# Mutating an antibody against a Bacillota methyltransferase

The target is a methyltransferase from Bacillota, possibly a single domain of it: MSNYVYILKCGDGSLYTGYTTDLKKRLKAHNDGIASKYTASHLPVKMVFSEECIDKSDALKKEYFIKTLTRENKIKLIQNKLSLQNLYDKYLLKNNEKRK

The starting antibody Fv, numbered sequentially along its heavy (H:) and light (L:) chains, with target residues left unprefixed: VH: QVQLVQSGAEVKKPGASVKVSCKASGYNSEYRYIHWVRQAPGQGLEWMGRILLKVNDIKYAPRLQDRVTMTRDTSTSTVYMELSSLRSEDTAVYYCARNEGSSLGYWGQGTTVTVSS VL: DVVMTQSPLSLPVTLGQPASISCKSSQSLLFDDGDTFLNWFQQRPGQSPRRLIYWVSTRASGVPDRFSGSGSGTDFTLKISRVEAEDVGVYYCMQLLEFPYTFGQGTRLEIK

Predicted complex (target, then binder):
Amino acid sequence: MSNYVYILKCGDGSLYTGYTTDLKKRLKAHNDGIASKYTASHLPVKMVFSEECIDKSDALKKEYFIKTLTRENKIKLIQNKLSLQNLYDKYLLKNNEKRK
Amino acid sequence: QVQLVQSGAEVKKPGASVKVSCKASGYNSEYRYIHWVRQAPGQGLEWMGRILLKVNDIKYAPRLQDRVTMTRDTSTSTVYMELSSLRSEDTAVYYCARNEGSSLGYWGQGTTVTVSS
Amino acid sequence: DVVMTQSPLSLPVTLGQPASISCKSSQSLLFDDGDTFLNWFQQRPGQSPRRLIYWVSTRASGVPDRFSGSGSGTDFTLKISRVEAEDVGVYYCMQLLEFPYTFGQGTRLEIK
Repeated sequence: MSNYVYILKCGDGSLYTGYTTDLKKRLKAHNDGIASKYTASHLPVKMVFSEECIDKSDALKKEYFIKTLTRENKIKLIQNKLSLQNLYDKYLLKNNEKRK
Repeated sequence: QVQLVQSGAEVKKPGASVKVSCKASGYNSEYRYIHWVRQAPGQGLEWMGRILLKVNDIKYAPRLQDRVTMTRDTSTSTVYMELSSLRSEDTAVYYCARNEGSSLGYWGQGTTVTVSS
Repeated sequence: DVVMTQSPLSLPVTLGQPASISCKSSQSLLFDDGDTFLNWFQQRPGQSPRRLIYWVSTRASGVPDRFSGSGSGTDFTLKISRVEAEDVGVYYCMQLLEFPYTFGQGTRLEIK
């Protein structure tokens, strides 16, 4: 079973971040207005980024991490200019150091 | 201990292909990107691309993307770099390096590839 | 592509004296969380590169404390407080923020 994190570009140009096991089904559900209250009110949506993750835990944590990024850096991620994994690895180290 | 062990030296003719292996061992190796970096004689370092062992996540340097292919074998913890349509300027030492903390923390011993007519 | 420019390219140094190597990036290497994805590597004659410093100023395990890194944004410096014979080699800076990843040209450190 594959696990994906993704970004949608909404009708108003806003960006929506999510998780799924099936990119095609999830995109259809969003455009049918049944996946999220936010995207249902900002249709149509287009998938502009996706990345396969190691497992569900990895995907959910990366989803949260992407939501913490600025719009500028989400756009760089969409443009394939940044490595999600490199950015996330540093994010994890900072969080572990705070626990200490 | 993290260790990267590469295949042996190769001598090739122009137009041929070469496939270099890098076996990664040690803690968490399957969850780390392996990068390929080459160094022509007397020259600096050039990043070629990276690959993840665990899932199919590959990035190539744009200047080489038409000629480089990176593959993986998870059962042996080995990644491969294949460079096709070799030219004399592809003569270099080819290194694999493991991504660690947003850096390249561990390096293989290098594989010399010589392209001569 | 982010261009990394080192200076000097050749650095002769007297044993026991300090050395300083500059690295400049064509664009900022600063990210949202305040971190900067700038690395330094050492390559001794006939050897593979080894990591010296990452995130501008963090020394890798096993690297002597005579090595230090500093800088911000686009301007970075590697310093060796007291050069030893074993420090002979080529030093590279590298950015790991934006694809494609890029190295500086290298600085050859020699004992004069």

All structures and outcomes here come from computational predictions of the binding interface, not from measurements.

## Y to E at H:31, R to K at H:50

What comes of Y to E at position H:31 in CDR-H1, with R to K at position H:50 in CDR-H2? The variant ranks better and becomes the parent sequence, on which further mutations are made. H:E31 rests against I54 as the tyrosine did, and H:K50 keeps the hydrogen bond to S83. Elsewhere, H:S102 gains packing against N86 while L:D35 loses its salt bridge to K90. Neither mutation can be credited alone.

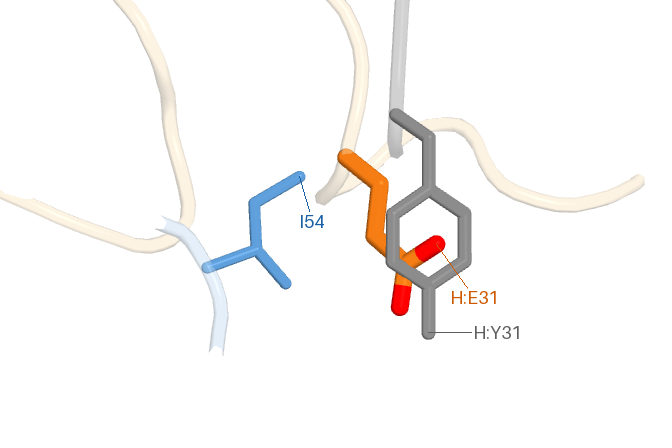
Y to E at H:31 beside I54, with the old side chain gray, the new one orange and target residues blue. Dashes in these pictures mark polar contacts in a single prediction; only those that persist from model to model count as bonds in the text.

## E to L at H:31, V to I at H:55

Does E to L at position H:31 matter, alongside V to I at position H:55 in CDR-H2? The pair is predicted to be harmless, and the parent sequence stays. Leucine still meets I54, while isoleucine reaches C53 as well as E52. The added hydrophobic surface brings no net gain.

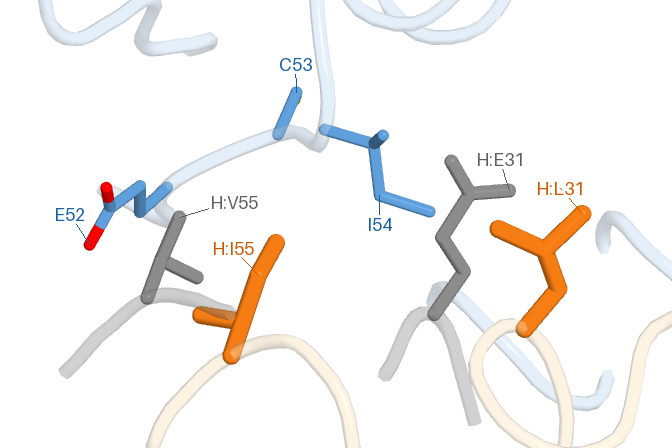
V to I at H:55 and E to L at H:31, with E52, C53 and I54.

## Y to F at L:101

How does Y to F at position L:101 in CDR-L3 fare? The modelled interaction gets stronger, and the mutation is kept. Removing the hydroxyl trades a hydrogen bond to N86 for packing against S83. That bond may not have repaid the cost of taking a polar group out of water.

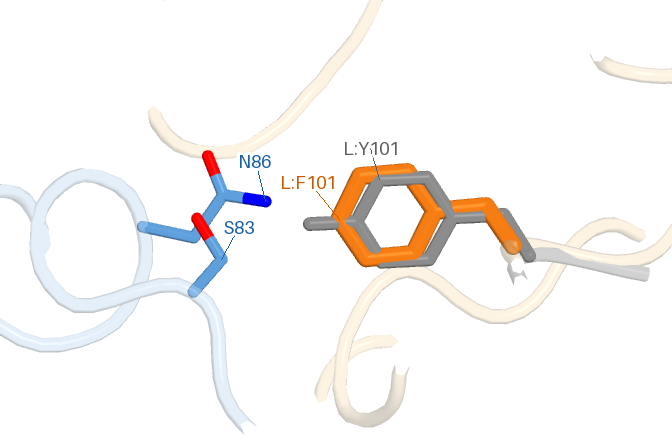
Y to F at L:101, with S83 and N86.

## F to N at L:31, W to M at L:55

What about F to N at position L:31 in CDR-L1, plus W to M at position L:55 in CDR-L2? This variant scores far below the parent sequence and is dropped. L:F31 had covered L69, N73 and L87, and L:W55 had lain against K90 and L93. The variant cannot be placed reliably on the target, so lost aromatic packing is only a plausible explanation.

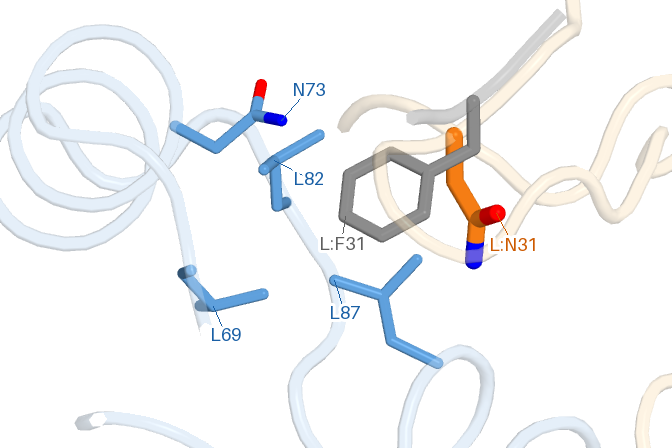
F to N at L:31, laid onto the parent sequence's pose, with L69, N73, L82 and L87.

## F to Y at L:37

What does F to Y at position L:37 in CDR-L1 do? It is expected to hurt badly, so phenylalanine stays. The original ring touches N86, L87 and K90 on a target helix. Tyrosine keeps the latter two but loses N86, and H:S102 and L:F101 also lose packing. Despite new polar contacts elsewhere, the hydroxyl seems to disturb a close fit.

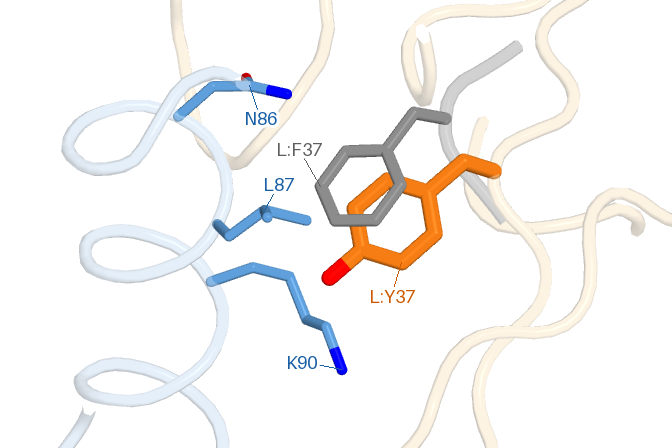
F to Y at L:37, with N86, L87 and K90.

## L to G at H:52, L to D at L:97

And L to G at position H:52 in CDR-H2, with L to D at position L:97 in CDR-L3? The pair ranks far worse and is discarded. H:L52 only grazed I54, whereas L:L97 sat against L82. No dependable arrangement emerges for the variant. A charge beside a hydrophobic residue could be costly, as could a loop loosened by glycine.

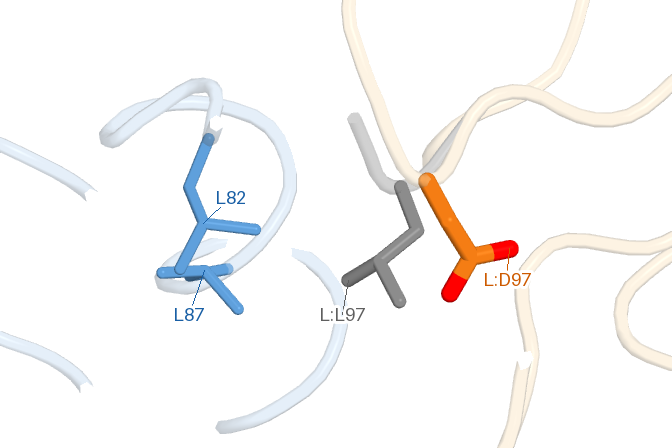
L to D at L:97, with L82 and L87.

## K to T at H:59, F to W at L:31

Where does K to T at position H:59 in CDR-H2 lead, combined with F to W at position L:31? The modelled interaction gets weaker, and neither is kept. Threonine, like lysine, only brushes N80. Tryptophan retains the phenylalanine's partners and adds L82, but H:N99 loses its hydrogen bond to N86. The larger ring may shift the interface, though its effect is not isolated.

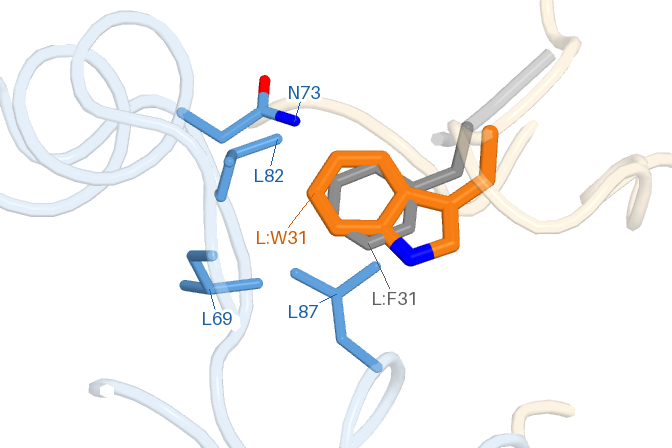
F to W at L:31, with L69, N73, L82 and L87.

## L to K at L:97

What follows from L to K at position L:97? The mutation is predicted to be harmful, so leucine remains. Lysine still lies against L82, but it brings a positive charge close to K76. Repulsion may contribute, and this hydrophobic contact probably suits an uncharged side chain.

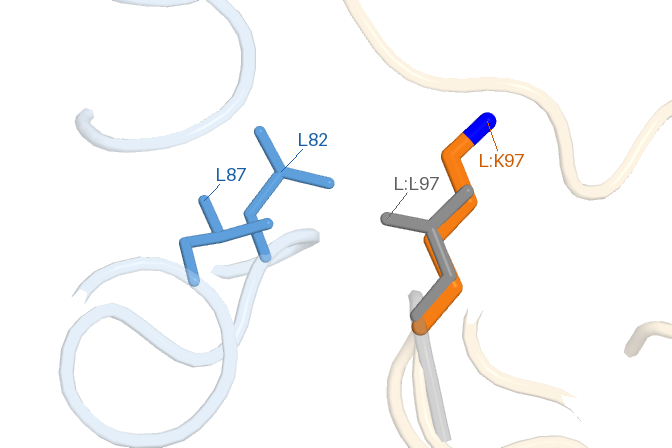
L to K at L:97, with L82 and L87.

## K to Q at H:59, F to V at L:31

How do K to Q at position H:59 and F to V at position L:31 compare with the parent sequence? They score far below it and are set aside. Glutamine gains a hydrogen bond to N80, but valine reaches only L87, giving up L69 and N73. The lost coverage plausibly outweighs the new bonding.

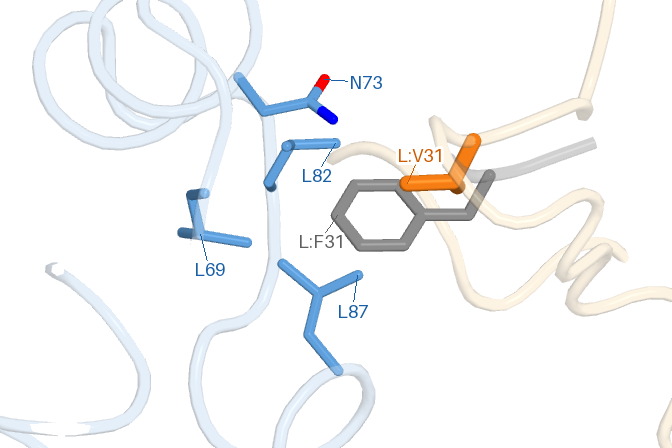
F to V at L:31, with L69, N73, L82 and L87.

## T to F at L:58

Does T to F at position L:58 in CDR-L2 make a difference? It ranks far worse and is not kept. Neither side chain has a consistent contact with the target, so the contacts do not explain this result.

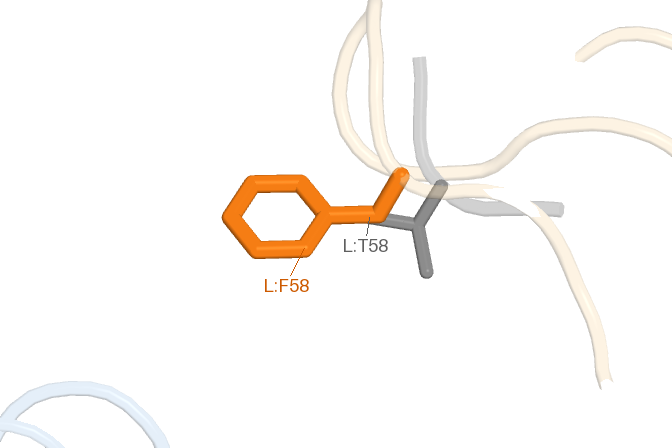
T to F at L:58, with no target residue near enough to draw.

## G to D at L:34, V to A at L:56

What happens with G to D at position L:34 in CDR-L1 and V to A at position L:56 in CDR-L2? The pair is predicted to be helpful, and both join the parent sequence. Where glycine had no lasting contact, aspartate forms a salt bridge with K94. Position L:56 has no steady partner before or after.

The new charge pair is the likelier cause, although no variant separates the mutations. The gain comes even as L:E98 loses its salt bridge to K76 and L:F101 its packing against S83.

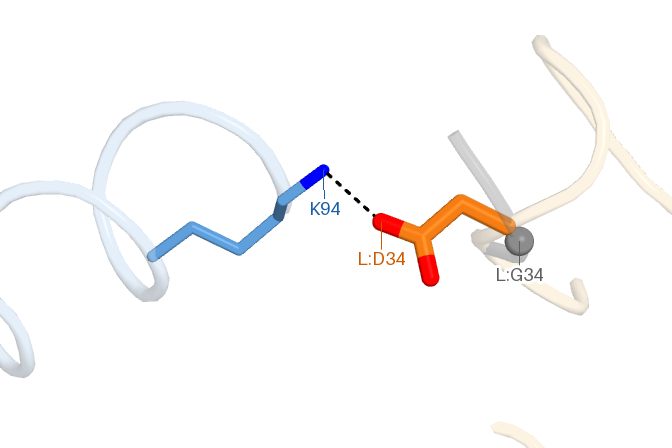
G to D at L:34, with K94.

## N to T at H:28, F to A at L:37

What is the effect of N to T at position H:28 in CDR-H1, with F to A at position L:37? The modelled interaction gets much weaker, and the parent sequence stands. Position H:28 has no regular target contact in either form. Alanine at L:37 gives up N86 and L87 and scarcely reaches K90, making the missing ring the main suspect.

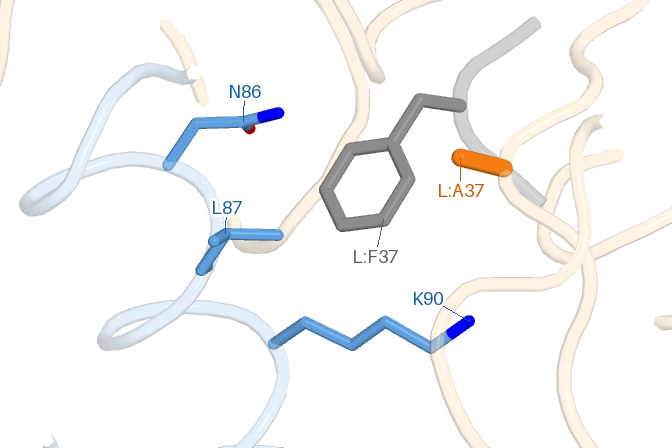
F to A at L:37, with N86, L87 and K90.

## K to H at H:59, F to M at L:99

Do K to H at position H:59 and F to M at position L:99 in CDR-L3 shift the ranking? The variant ranks about level and is not adopted. Histidine preserves the hydrogen bond that lysine now makes to N80. Methionine packs against N80 and K81 instead of L82 and S83, while the backbone hydrogen bond to K81 survives, perhaps explaining the tolerance.

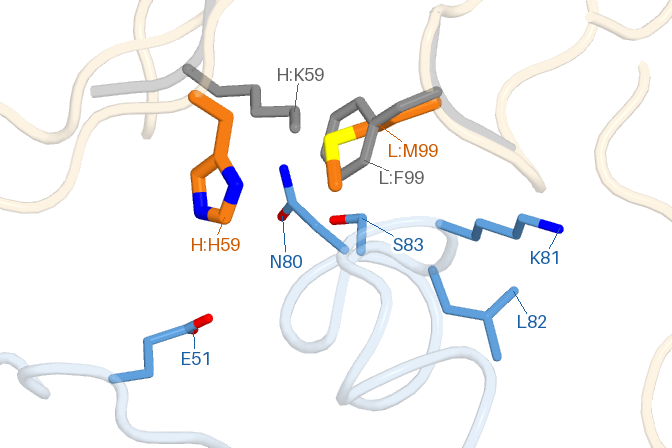
F to M at L:99 and K to H at H:59, with E51, N80, K81, L82 and S83.

## K to T at H:50, F to T at L:31

How about K to T at position H:50, together with F to T at position L:31? The combination is expected to hurt and is left behind. H:T50 loses the hydrogen bond to S83, and L:T31 holds L87 but not L69 or N73. Either shortened side chain could be responsible.

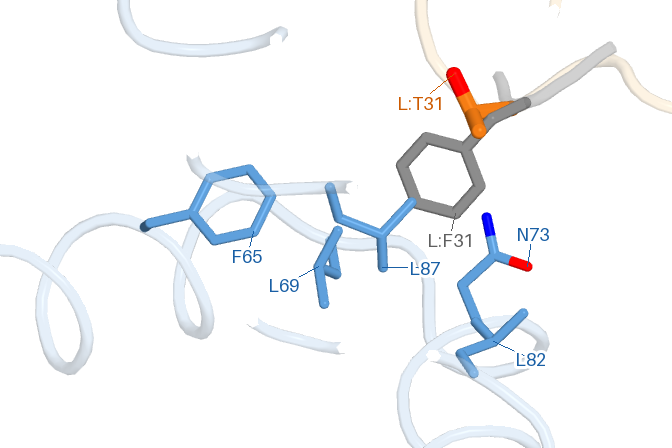
F to T at L:31, with F65, L69, N73, L82 and L87.

## G to L at H:101

What does G to L at position H:101 in CDR-H3 bring? The modelled interaction is essentially unchanged, so glycine stays. Both residues merely skim D89. H:S102 gains a backbone hydrogen bond to D89, but the leucine itself seems to find little to grip.

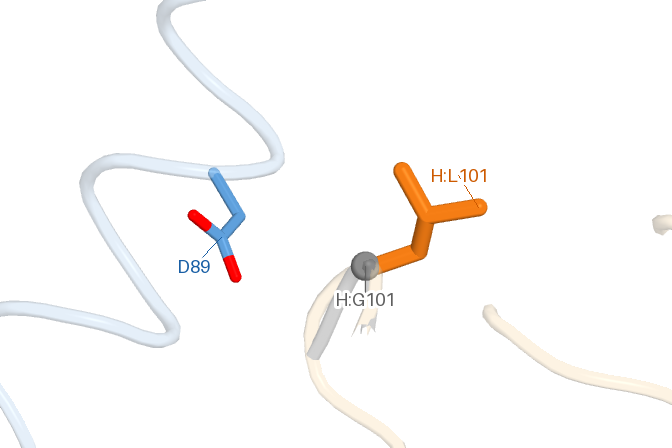
G to L at H:101, with D89.

## N to D at H:99

How does N to D at position H:99 in CDR-H3 turn out? It scores about even with the parent sequence, which is retained. The hydrogen bond to N86 disappears, and the new negative charge sits near D89. Both look unfavorable, so the contacts leave this tolerance unexplained.

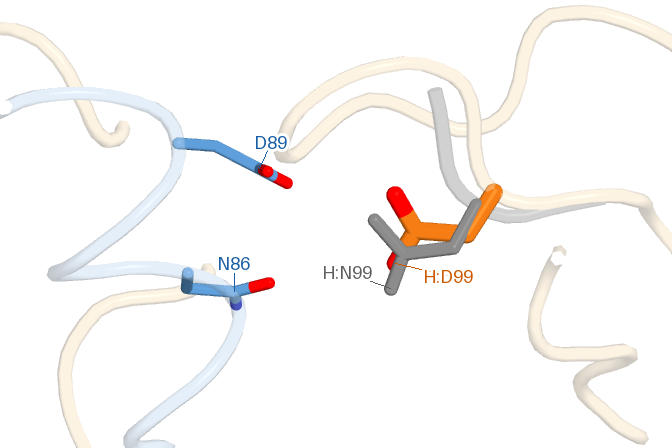
N to D at H:99, with N86 and D89.

## What this target wants from a binder

The best design carries H:E31, H:K50, L:D34, L:A56 and L:F101. It ranks far better than the start, and its interface is confidently predicted.

Its sequence is: VH: QVQLVQSGAEVKKPGASVKVSCKASGYNSEERYIHWVRQAPGQGLEWMGKILLKVNDIKYAPRLQDRVTMTRDTSTSTVYMELSSLRSEDTAVYYCARNEGSSLGYWGQGTTVTVSS VL: DVVMTQSPLSLPVTLGQPASISCKSSQSLLFDDDDTFLNWFQQRPGQSPRRLIYWASTRASGVPDRFSGSGSGTDFTLKISRVEAEDVGVYYCMQLLEFPFTFGQGTRLEIK

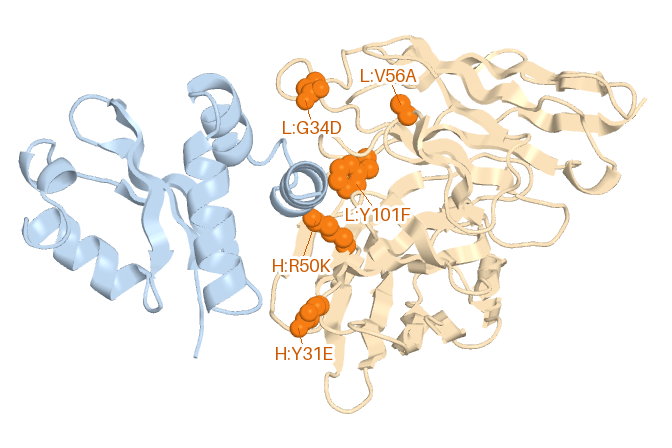
The whole final complex, with the target pale blue, the binder pale orange and side chains that differ from the start as orange spheres.

The predictions favor a closely fitted hydrophobic center on the light chain: L:F31 against L69, N73 and L87, L:F37 against N86, L87 and K90, and L:L97 against L82. Single mutations support the choices at L:37 and L:97. Every replacement of L:F31 ranks worse too, though always alongside another mutation. At L:101, phenylalanine is preferred to tyrosine.

Around that center, the favored design offers the acidic L:D34 and L:D35 to K94, lays the L:W55 ring against K90 and L93, and reaches S83 and N80 with hydrogen bonds from H:K50 and H:K59. Positions H:31, H:55, H:99, H:101 and L:99 appear more forgiving.

The predictions argue against shrinking or enlarging the rings at L:31 and L:37, placing a charge at L:97, or putting phenylalanine at L:58.